# Shaping a minibinder for the MEIS domain of psa-3

We begin with a helical minibinder of 75 residues, lying along a helix of its target, the MEIS N-terminal domain of the transcriptional coregulator psa-3 from Caenorhabditis elegans. Every structure and effect on binding here is computed, with none measured in a laboratory.

Target sequence: TDDIKRLFQSLEQRGVQLSSNRDEVDELMETAILALRTCMVELERVYSLMESFKAKYLATLRRTVCHEALV

Starting design: SSRHEAYIAQFVGLLKEYKNLGMPIDIVIAAFADMAKSRPKAGRKVKKIYKRLLKKNEGKDEEIVEIIKKVIEAL

The two are predicted to dock like this:
Amino acid sequence: TDDIKRLFQSLEQRGVQLSSNRDEVDELMETAILALRTCMVELERVYSLMESFKAKYLATLRRTVCHEALV
Amino acid sequence: SSRHEAYIAQFVGLLKEYKNLGMPIDIVIAAFADMAKSRPKAGRKVKKIYKRLLKKNEGKDEEIVEIIKKVIEAL
């Protein structure tokens, strides 16, 4: 989405420098790899939050269903 | 160089991981292609290396081959 594109553009503007003998291929690929790894870290965080929320939602459903069964 | 080949192979591997997590890779590939267009000499070198990597991987990992094809087409 727009967030991914913004991340790539932001890293490109900062000009990541990791070696003294870098050329434009190094710059392009290092920036792209850093950007994609950043996306994957954020995705892992979102996934962890979703799993926690799903567990809480299922627990709520069990209590609700159990309460209705106990008239 | 072998450094460049390593980077180029690494990016496709990460794209495969990202796709396997259920995310669309076409947006990432498009962003990468836009970056490469601002560096046309580097973009041409990367495309050449991906074409070589494509031939090396044909008949092995079809998912990697498909991802490499998408990257080449965008460049």

The binder's first helix supplies much of the interface. Its Y7, F11, L14 and Y18 follow a hydrophobic stripe running through target M29, I33, L36, M40 and L43, while its R3 and H4 meet an acidic patch around target D26. The second helix covers target L28, and the third reaches target V25. Each step edits the best design so far, which we call the incumbent.

## Step 1: L21→M and R39→K

We make L21→M and R39→K, and the pair comes out ahead in the prediction. Late in helix 1, leucine touches only target L43, whereas the longer methionine also reaches M40 and E44. In the loop after helix 2, lysine trades arginine's salt bridge to target E27 for one to E12. Either edit could be responsible, and both carry forward.

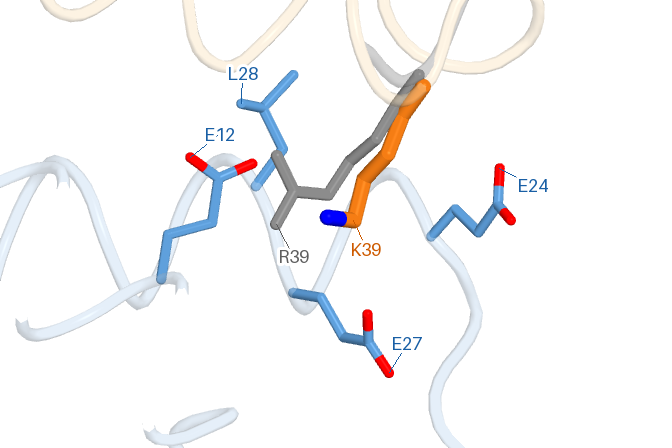
R39→K near target E12, E24, E27 and L28, with the old side chain gray, the new one orange and target residues blue. Only one of the repeated predictions is pictured each time, with dashes for its possible hydrogen bonds; the text follows the consensus of the predictions, so the two can differ.

## Step 2: Y7→K, L14→Q, A31→Y and A36→W

Together, Y7→K, L14→Q, A31→Y and A36→W are expected to reduce affinity. Lysine pairs with target E30 and the new helix 2 aromatics add contacts, but glutamine only grazes the stripe that leucine covers, and binder Y18 loses target C39 and L43. Uncovering that greasy surface plausibly outweighs the gains. The incumbent stays.

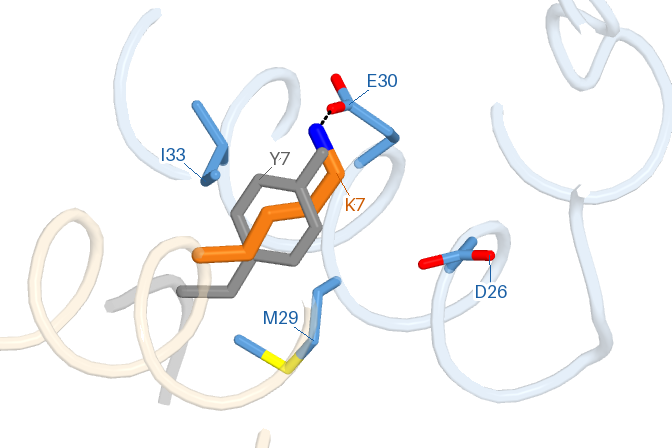
Y7→K beside target D26, M29, E30 and I33.

## Step 3: Y7→K and M35→Q

Pairing Y7→K with M35→Q is expected to enhance affinity. Lysine replaces tyrosine's hydrogen bond with salt bridges to target D26 and E30, while its carbon chain still lies against M29 and I33. On helix 2, glutamine keeps target F8 and L28 but lets go of E12 and T31. Charge pairing may help, though we cannot separate the edits. Both join the incumbent.

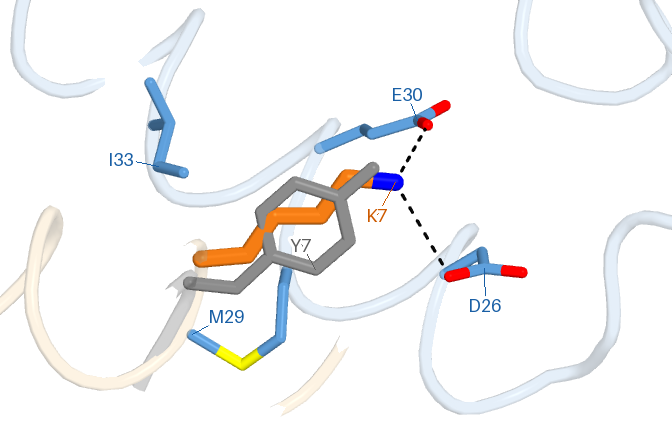
Y7→K among target D26, M29, E30 and I33.

## Step 4: K7→R

With K7→R, predicted affinity is essentially unchanged. Arginine keeps target M29 and I33 but forms neither salt bridge, which suggests those bridges are not decisive. We retain lysine.

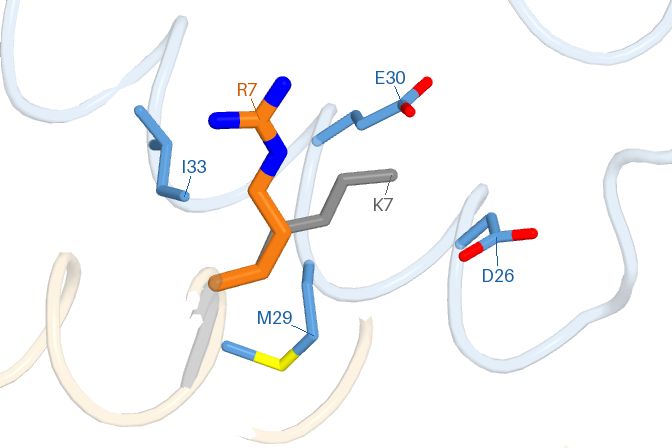
K7→R facing target D26, M29, E30 and I33.

## Step 5: Q35→E

Next, Q35→E finishes level in the prediction and is set aside. Glutamate holds target L28 and loses F8, while binder K7 loses its bridge to target E30. Again, these contacts appear dispensable.

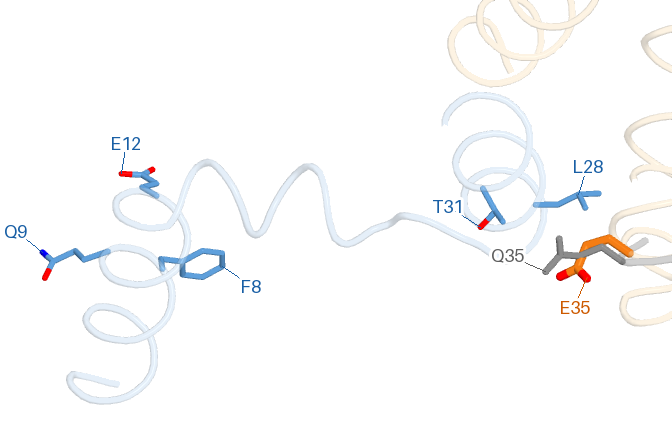
Q35→E near target F8, Q9, E12, L28 and T31.

## Step 6: K7→Y and M23→Q

The combination of K7→Y and M23→Q comes out slightly behind in the prediction. Tyrosine exchanges the salt bridges for a hydrogen bond to target E30. In the loop after helix 1, glutamine still touches target L43, though it is a more polar partner for leucine. Either could carry a small cost, and neither is kept.

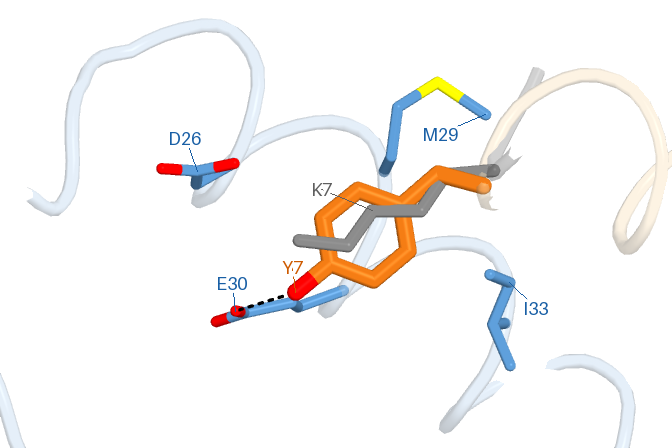
K7→Y against target D26, M29, E30 and I33.

## Step 7: K7→Y, M23→Q, Q35→K and I68→A

Now we try K7→Y, M23→Q, Q35→K and I68→A, a set expected to reduce affinity. Binder Y7 and Q23 sit as in the previous step, and K35 keeps target L28 without F8. Position 68, on helix 4, has no steady target contact with either side chain. Alanine there might loosen the binder's own fold, but that is conjecture. The incumbent stands.

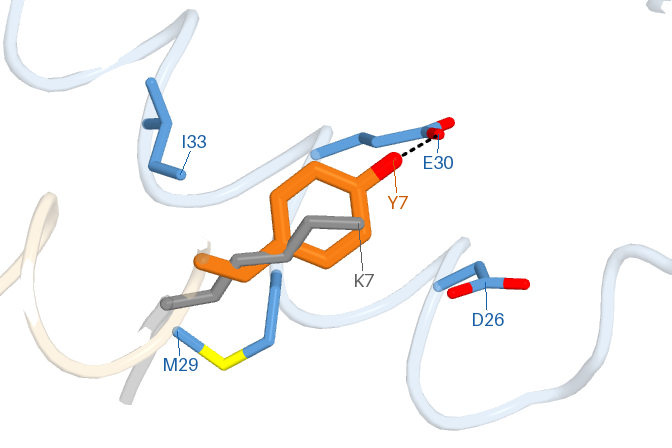
K7→Y with target D26, M29, E30 and I33 alongside.

## Step 8: K7→Y, I27→P, S38→G and K39→M

Combining K7→Y, I27→P, S38→G and K39→M leaves expected affinity about the same. Both lysines' salt bridges disappear, while tyrosine hydrogen-bonds to target E30 and methionine leans on target E27 and L28. Proline touches target T1 as isoleucine does, and position 38 stays off the interface. Packing may offset the lost charges. Nothing carries forward.

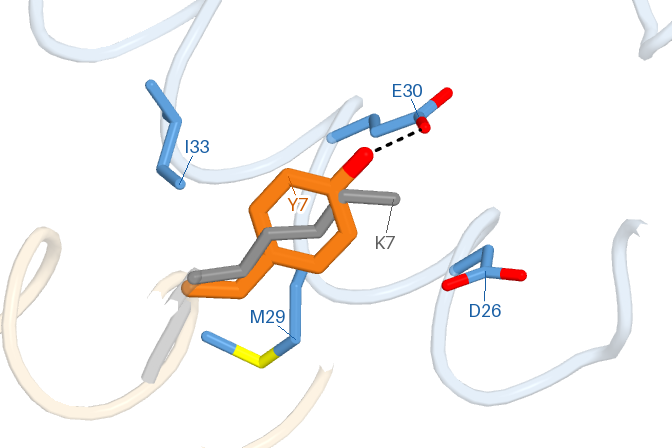
K7→Y next to target D26, M29, E30 and I33.

## Step 9: K45→W

On helix 3, K45→W makes little difference to the prediction. Tryptophan rests on target V25 just as lysine does, apparently finding no use for its extra bulk. Lysine remains.

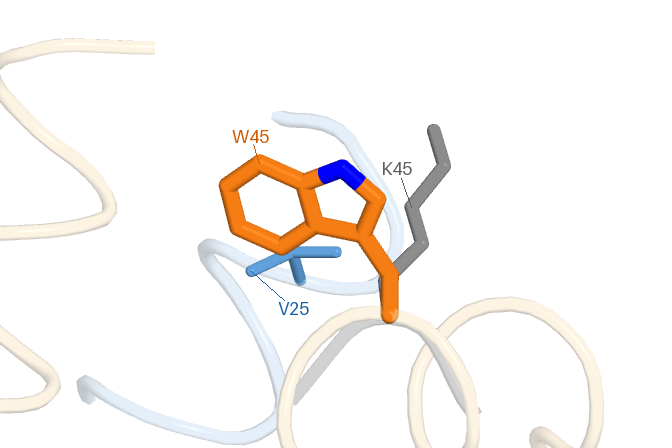
K45→W beside target V25.

## Step 10: K7→Y, K19→R, I27→P and Q35→K

With K7→Y, K19→R, I27→P and Q35→K, the design comes out slightly ahead in the prediction. Tyrosine again covers target M29 and I33 and hydrogen-bonds to E30. Binder R19 and P27 have no steady target partner, and K35 retains only target L28. The contacts do not explain the gain, but all four edits enter the incumbent.

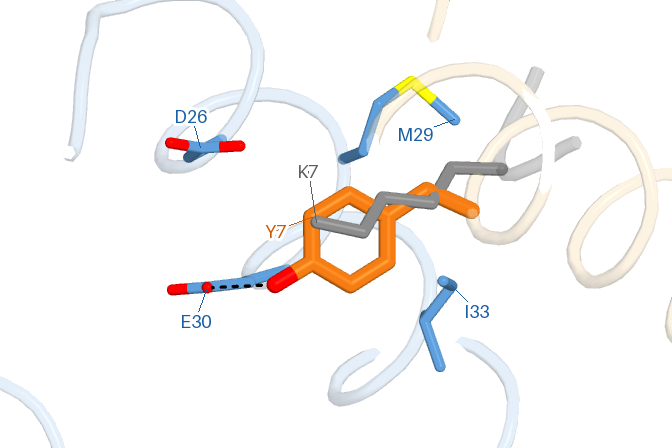
K7→Y set against target D26, M29, E30 and I33.

## Step 11: H4→K

Early in helix 1, H4→K ties with the incumbent in the prediction. Histidine's hydrogen bonds to target D23 and D26 become salt bridges, and contact with target V25 persists. The acidic patch seems content with either partner, so histidine stays.

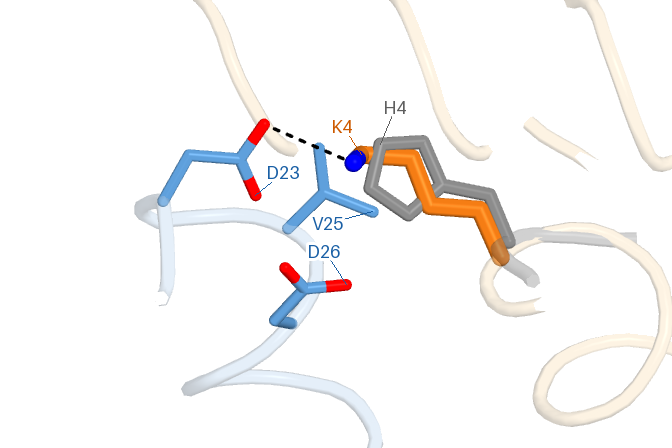
H4→K near target D23, V25 and D26, with the old binder laid onto the new pose.

## Step 12: H4→Y, I8→W, V28→I and A42→Q

Taken together, H4→Y, I8→W, V28→I and A42→Q come out far behind in the prediction. The binder can no longer be placed reliably, so we have no new contacts to read. In the incumbent, H4 and A42 flank target V25, I8 meets target M29, and V28 just brushes target L36. Every replacement is larger, making crowding plausible, but no single edit can be blamed. We discard them all.

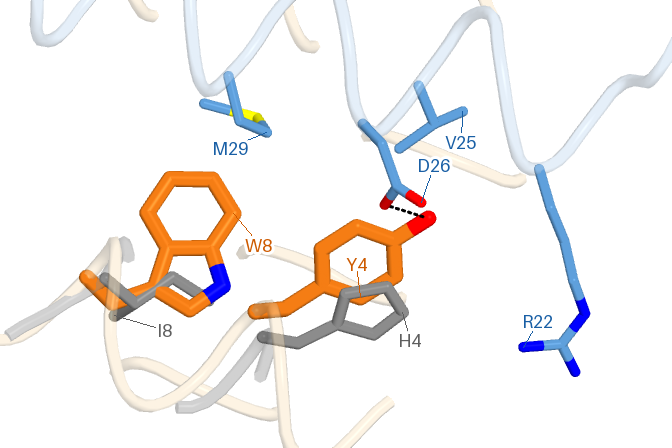
H4→Y and I8→W near target R22, V25, D26 and M29, with the old binder superimposed on the new pose.

## Step 13: I8→V

On its own, I8→V is expected to enhance affinity slightly. Valine keeps isoleucine's contact with target M29 while shedding a carbon, perhaps letting helix 1 settle more comfortably. The incumbent takes the valine.

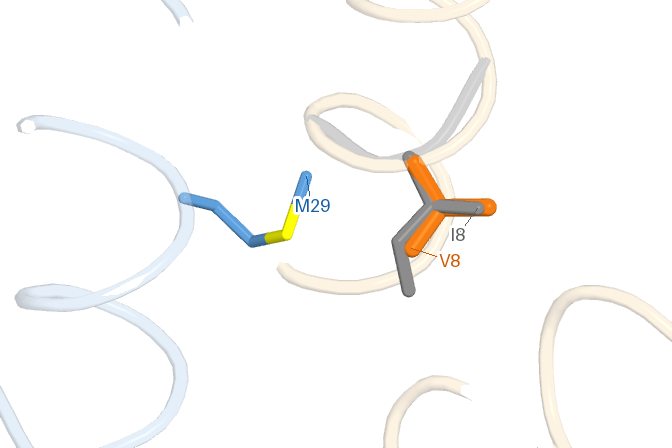
I8→V against target M29.

## Step 14: M23→F

Back in the first loop, M23→F falls behind in the prediction. The ring keeps target L43 and adds Y47, but elsewhere binder V8, L14 and M21 lose target M29, M40 and L43, respectively. A rigid ring may nudge helix 1 away from the stripe, so a local gain can mislead. We keep methionine.

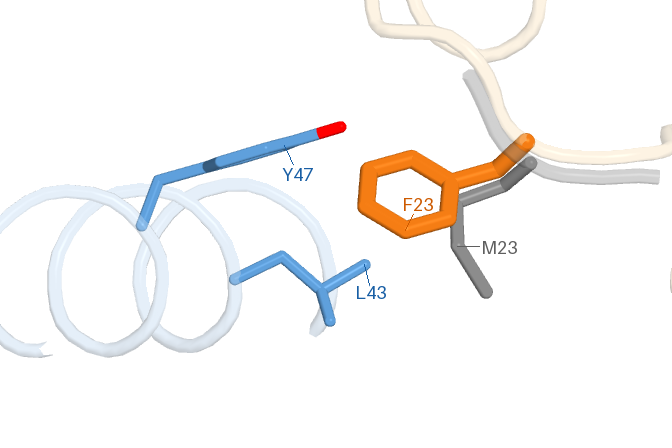
M23→F beside target L43 and Y47.

## Step 15: A6→M and M21→K

Making A6→M and M21→K is expected to reduce affinity. Position 6 has no steady target contact either way. Lysine keeps target M40 and L43 and forms a salt bridge with E44, yet binder V8, L14 and K35 lose target M29, M40 and L28, respectively. The bridge seems poor compensation for that lost packing, and the pair is dropped.

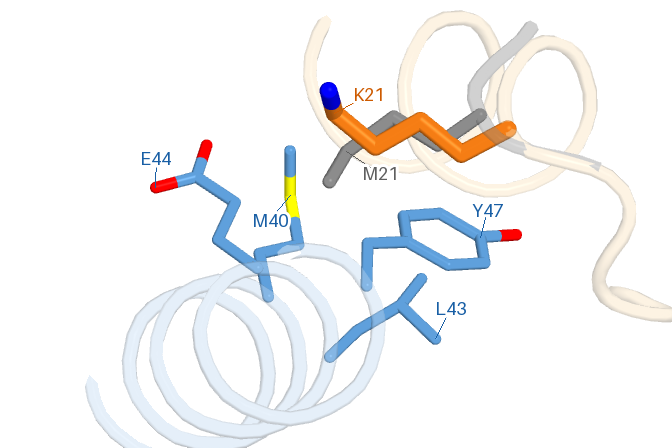
M21→K among target M40, L43, E44 and Y47.

## Step 16: R3→H

Predicted affinity holds roughly steady with R3→H. Arginine bridges to target D26 and hydrogen-bonds to the backbone of target N21, whereas histidine simply hydrogen-bonds to D26. That polar link may suffice at the helix tip. The incumbent is unchanged.

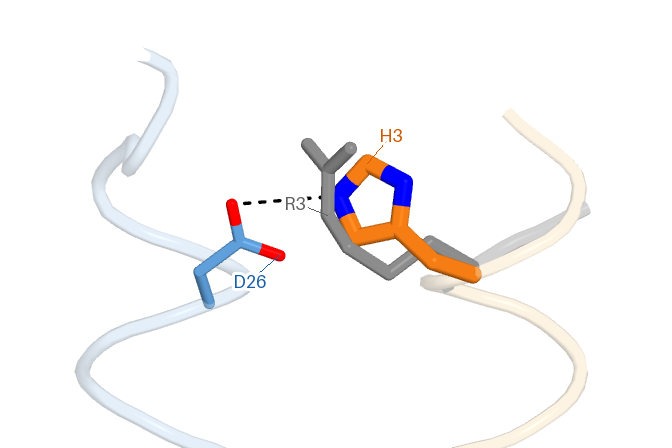
R3→H near target D26, with the old binder overlaid on the new pose.

## Step 17: N20→Q and M23→Q

The edits N20→Q and M23→Q come out about even in the prediction and are not adopted. Position 20 remains without a steady partner, and binder Q23 preserves the contact with target L43, although V8 loses target M29. The loop appears to tolerate flexible glutamine better than phenylalanine.

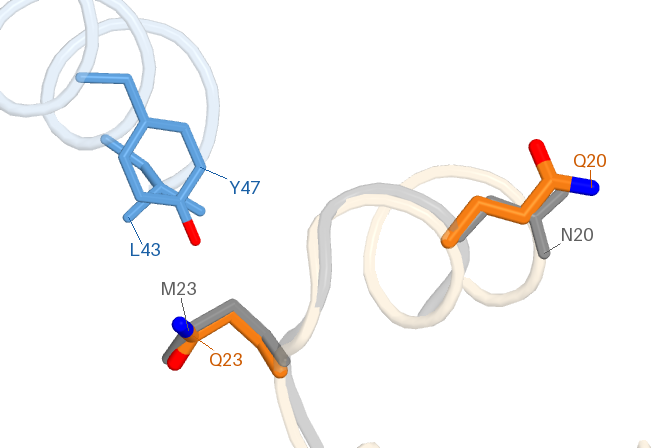
M23→Q and N20→Q with target L43 and Y47.

## Step 18: K39→Y and K41→R

With K39→Y and K41→R, expected affinity hardly moves. Tyrosine swaps the salt bridge to target E27 for a hydrogen bond and lies against E24 and L28, possibly an even trade. Binder position 41 makes no steady contact before or after. Neither edit is kept.

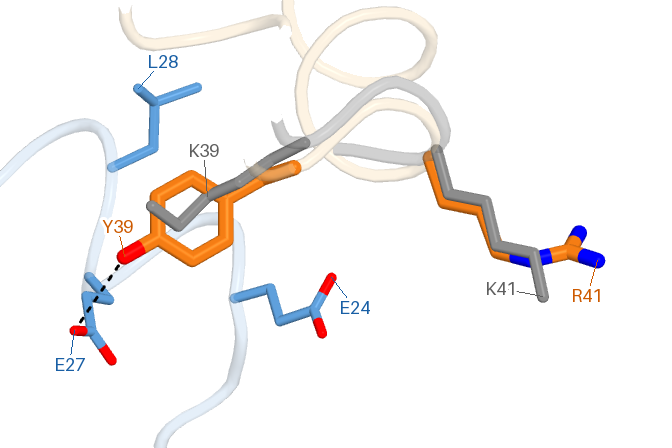
K39→Y and K41→R near target E24, E27 and L28.

## What this target wants

The best design is the incumbent from step 13, carrying I8→V, K19→R, L21→M, I27→P, M35→K and R39→K. It comes out far ahead of the start in the prediction, with moderate confidence in its modelled interface.

Final design: SSRHEAYVAQFVGLLKEYRNMGMPIDPVIAAFADKAKSKPKAGRKVKKIYKRLLKKNEGKDEEIVEIIKKVIEAL

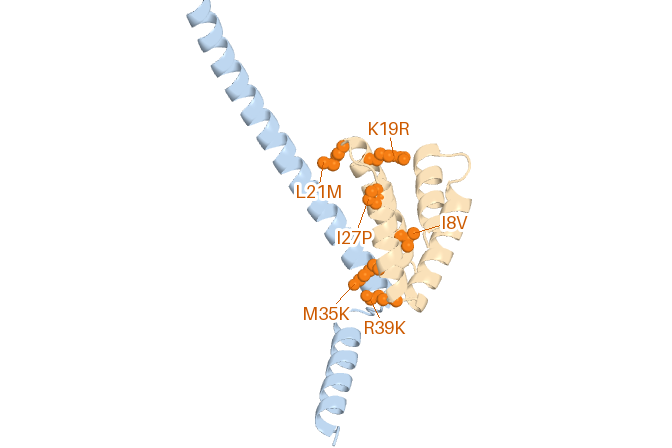
The final complex, with the target pale blue, the binder pale orange and side chains that differ from the start as orange spheres.

The predictions favor continuous hydrophobic cover of the target stripe from M29 to L43. Binder F11, L14, L15, Y18 and F32 supply its core, though none is edited in isolation. Around them, the favored design has a small branched residue at 8 and flexible methionines at 21 and 23.

Toward the target's acidic D23, D26 and E30, the predictions accept either hydrogen-bond donors or positive charges at binder positions 3, 4 and 7, with position 7 also covering target M29 and I33. Binder positions 35, 39 and 45 tolerate varied side chains, and extra salt bridges bring no dependable gain.

The predictions disfavor phenylalanine at binder position 23, along with the combinations that put glutamine at 14, lysine at 21, alanine at 68, or added bulk at 4, 8, 28 and 42. Above all, they favor preserving the fit of helix 1 along the stripe over collecting contacts at its edges.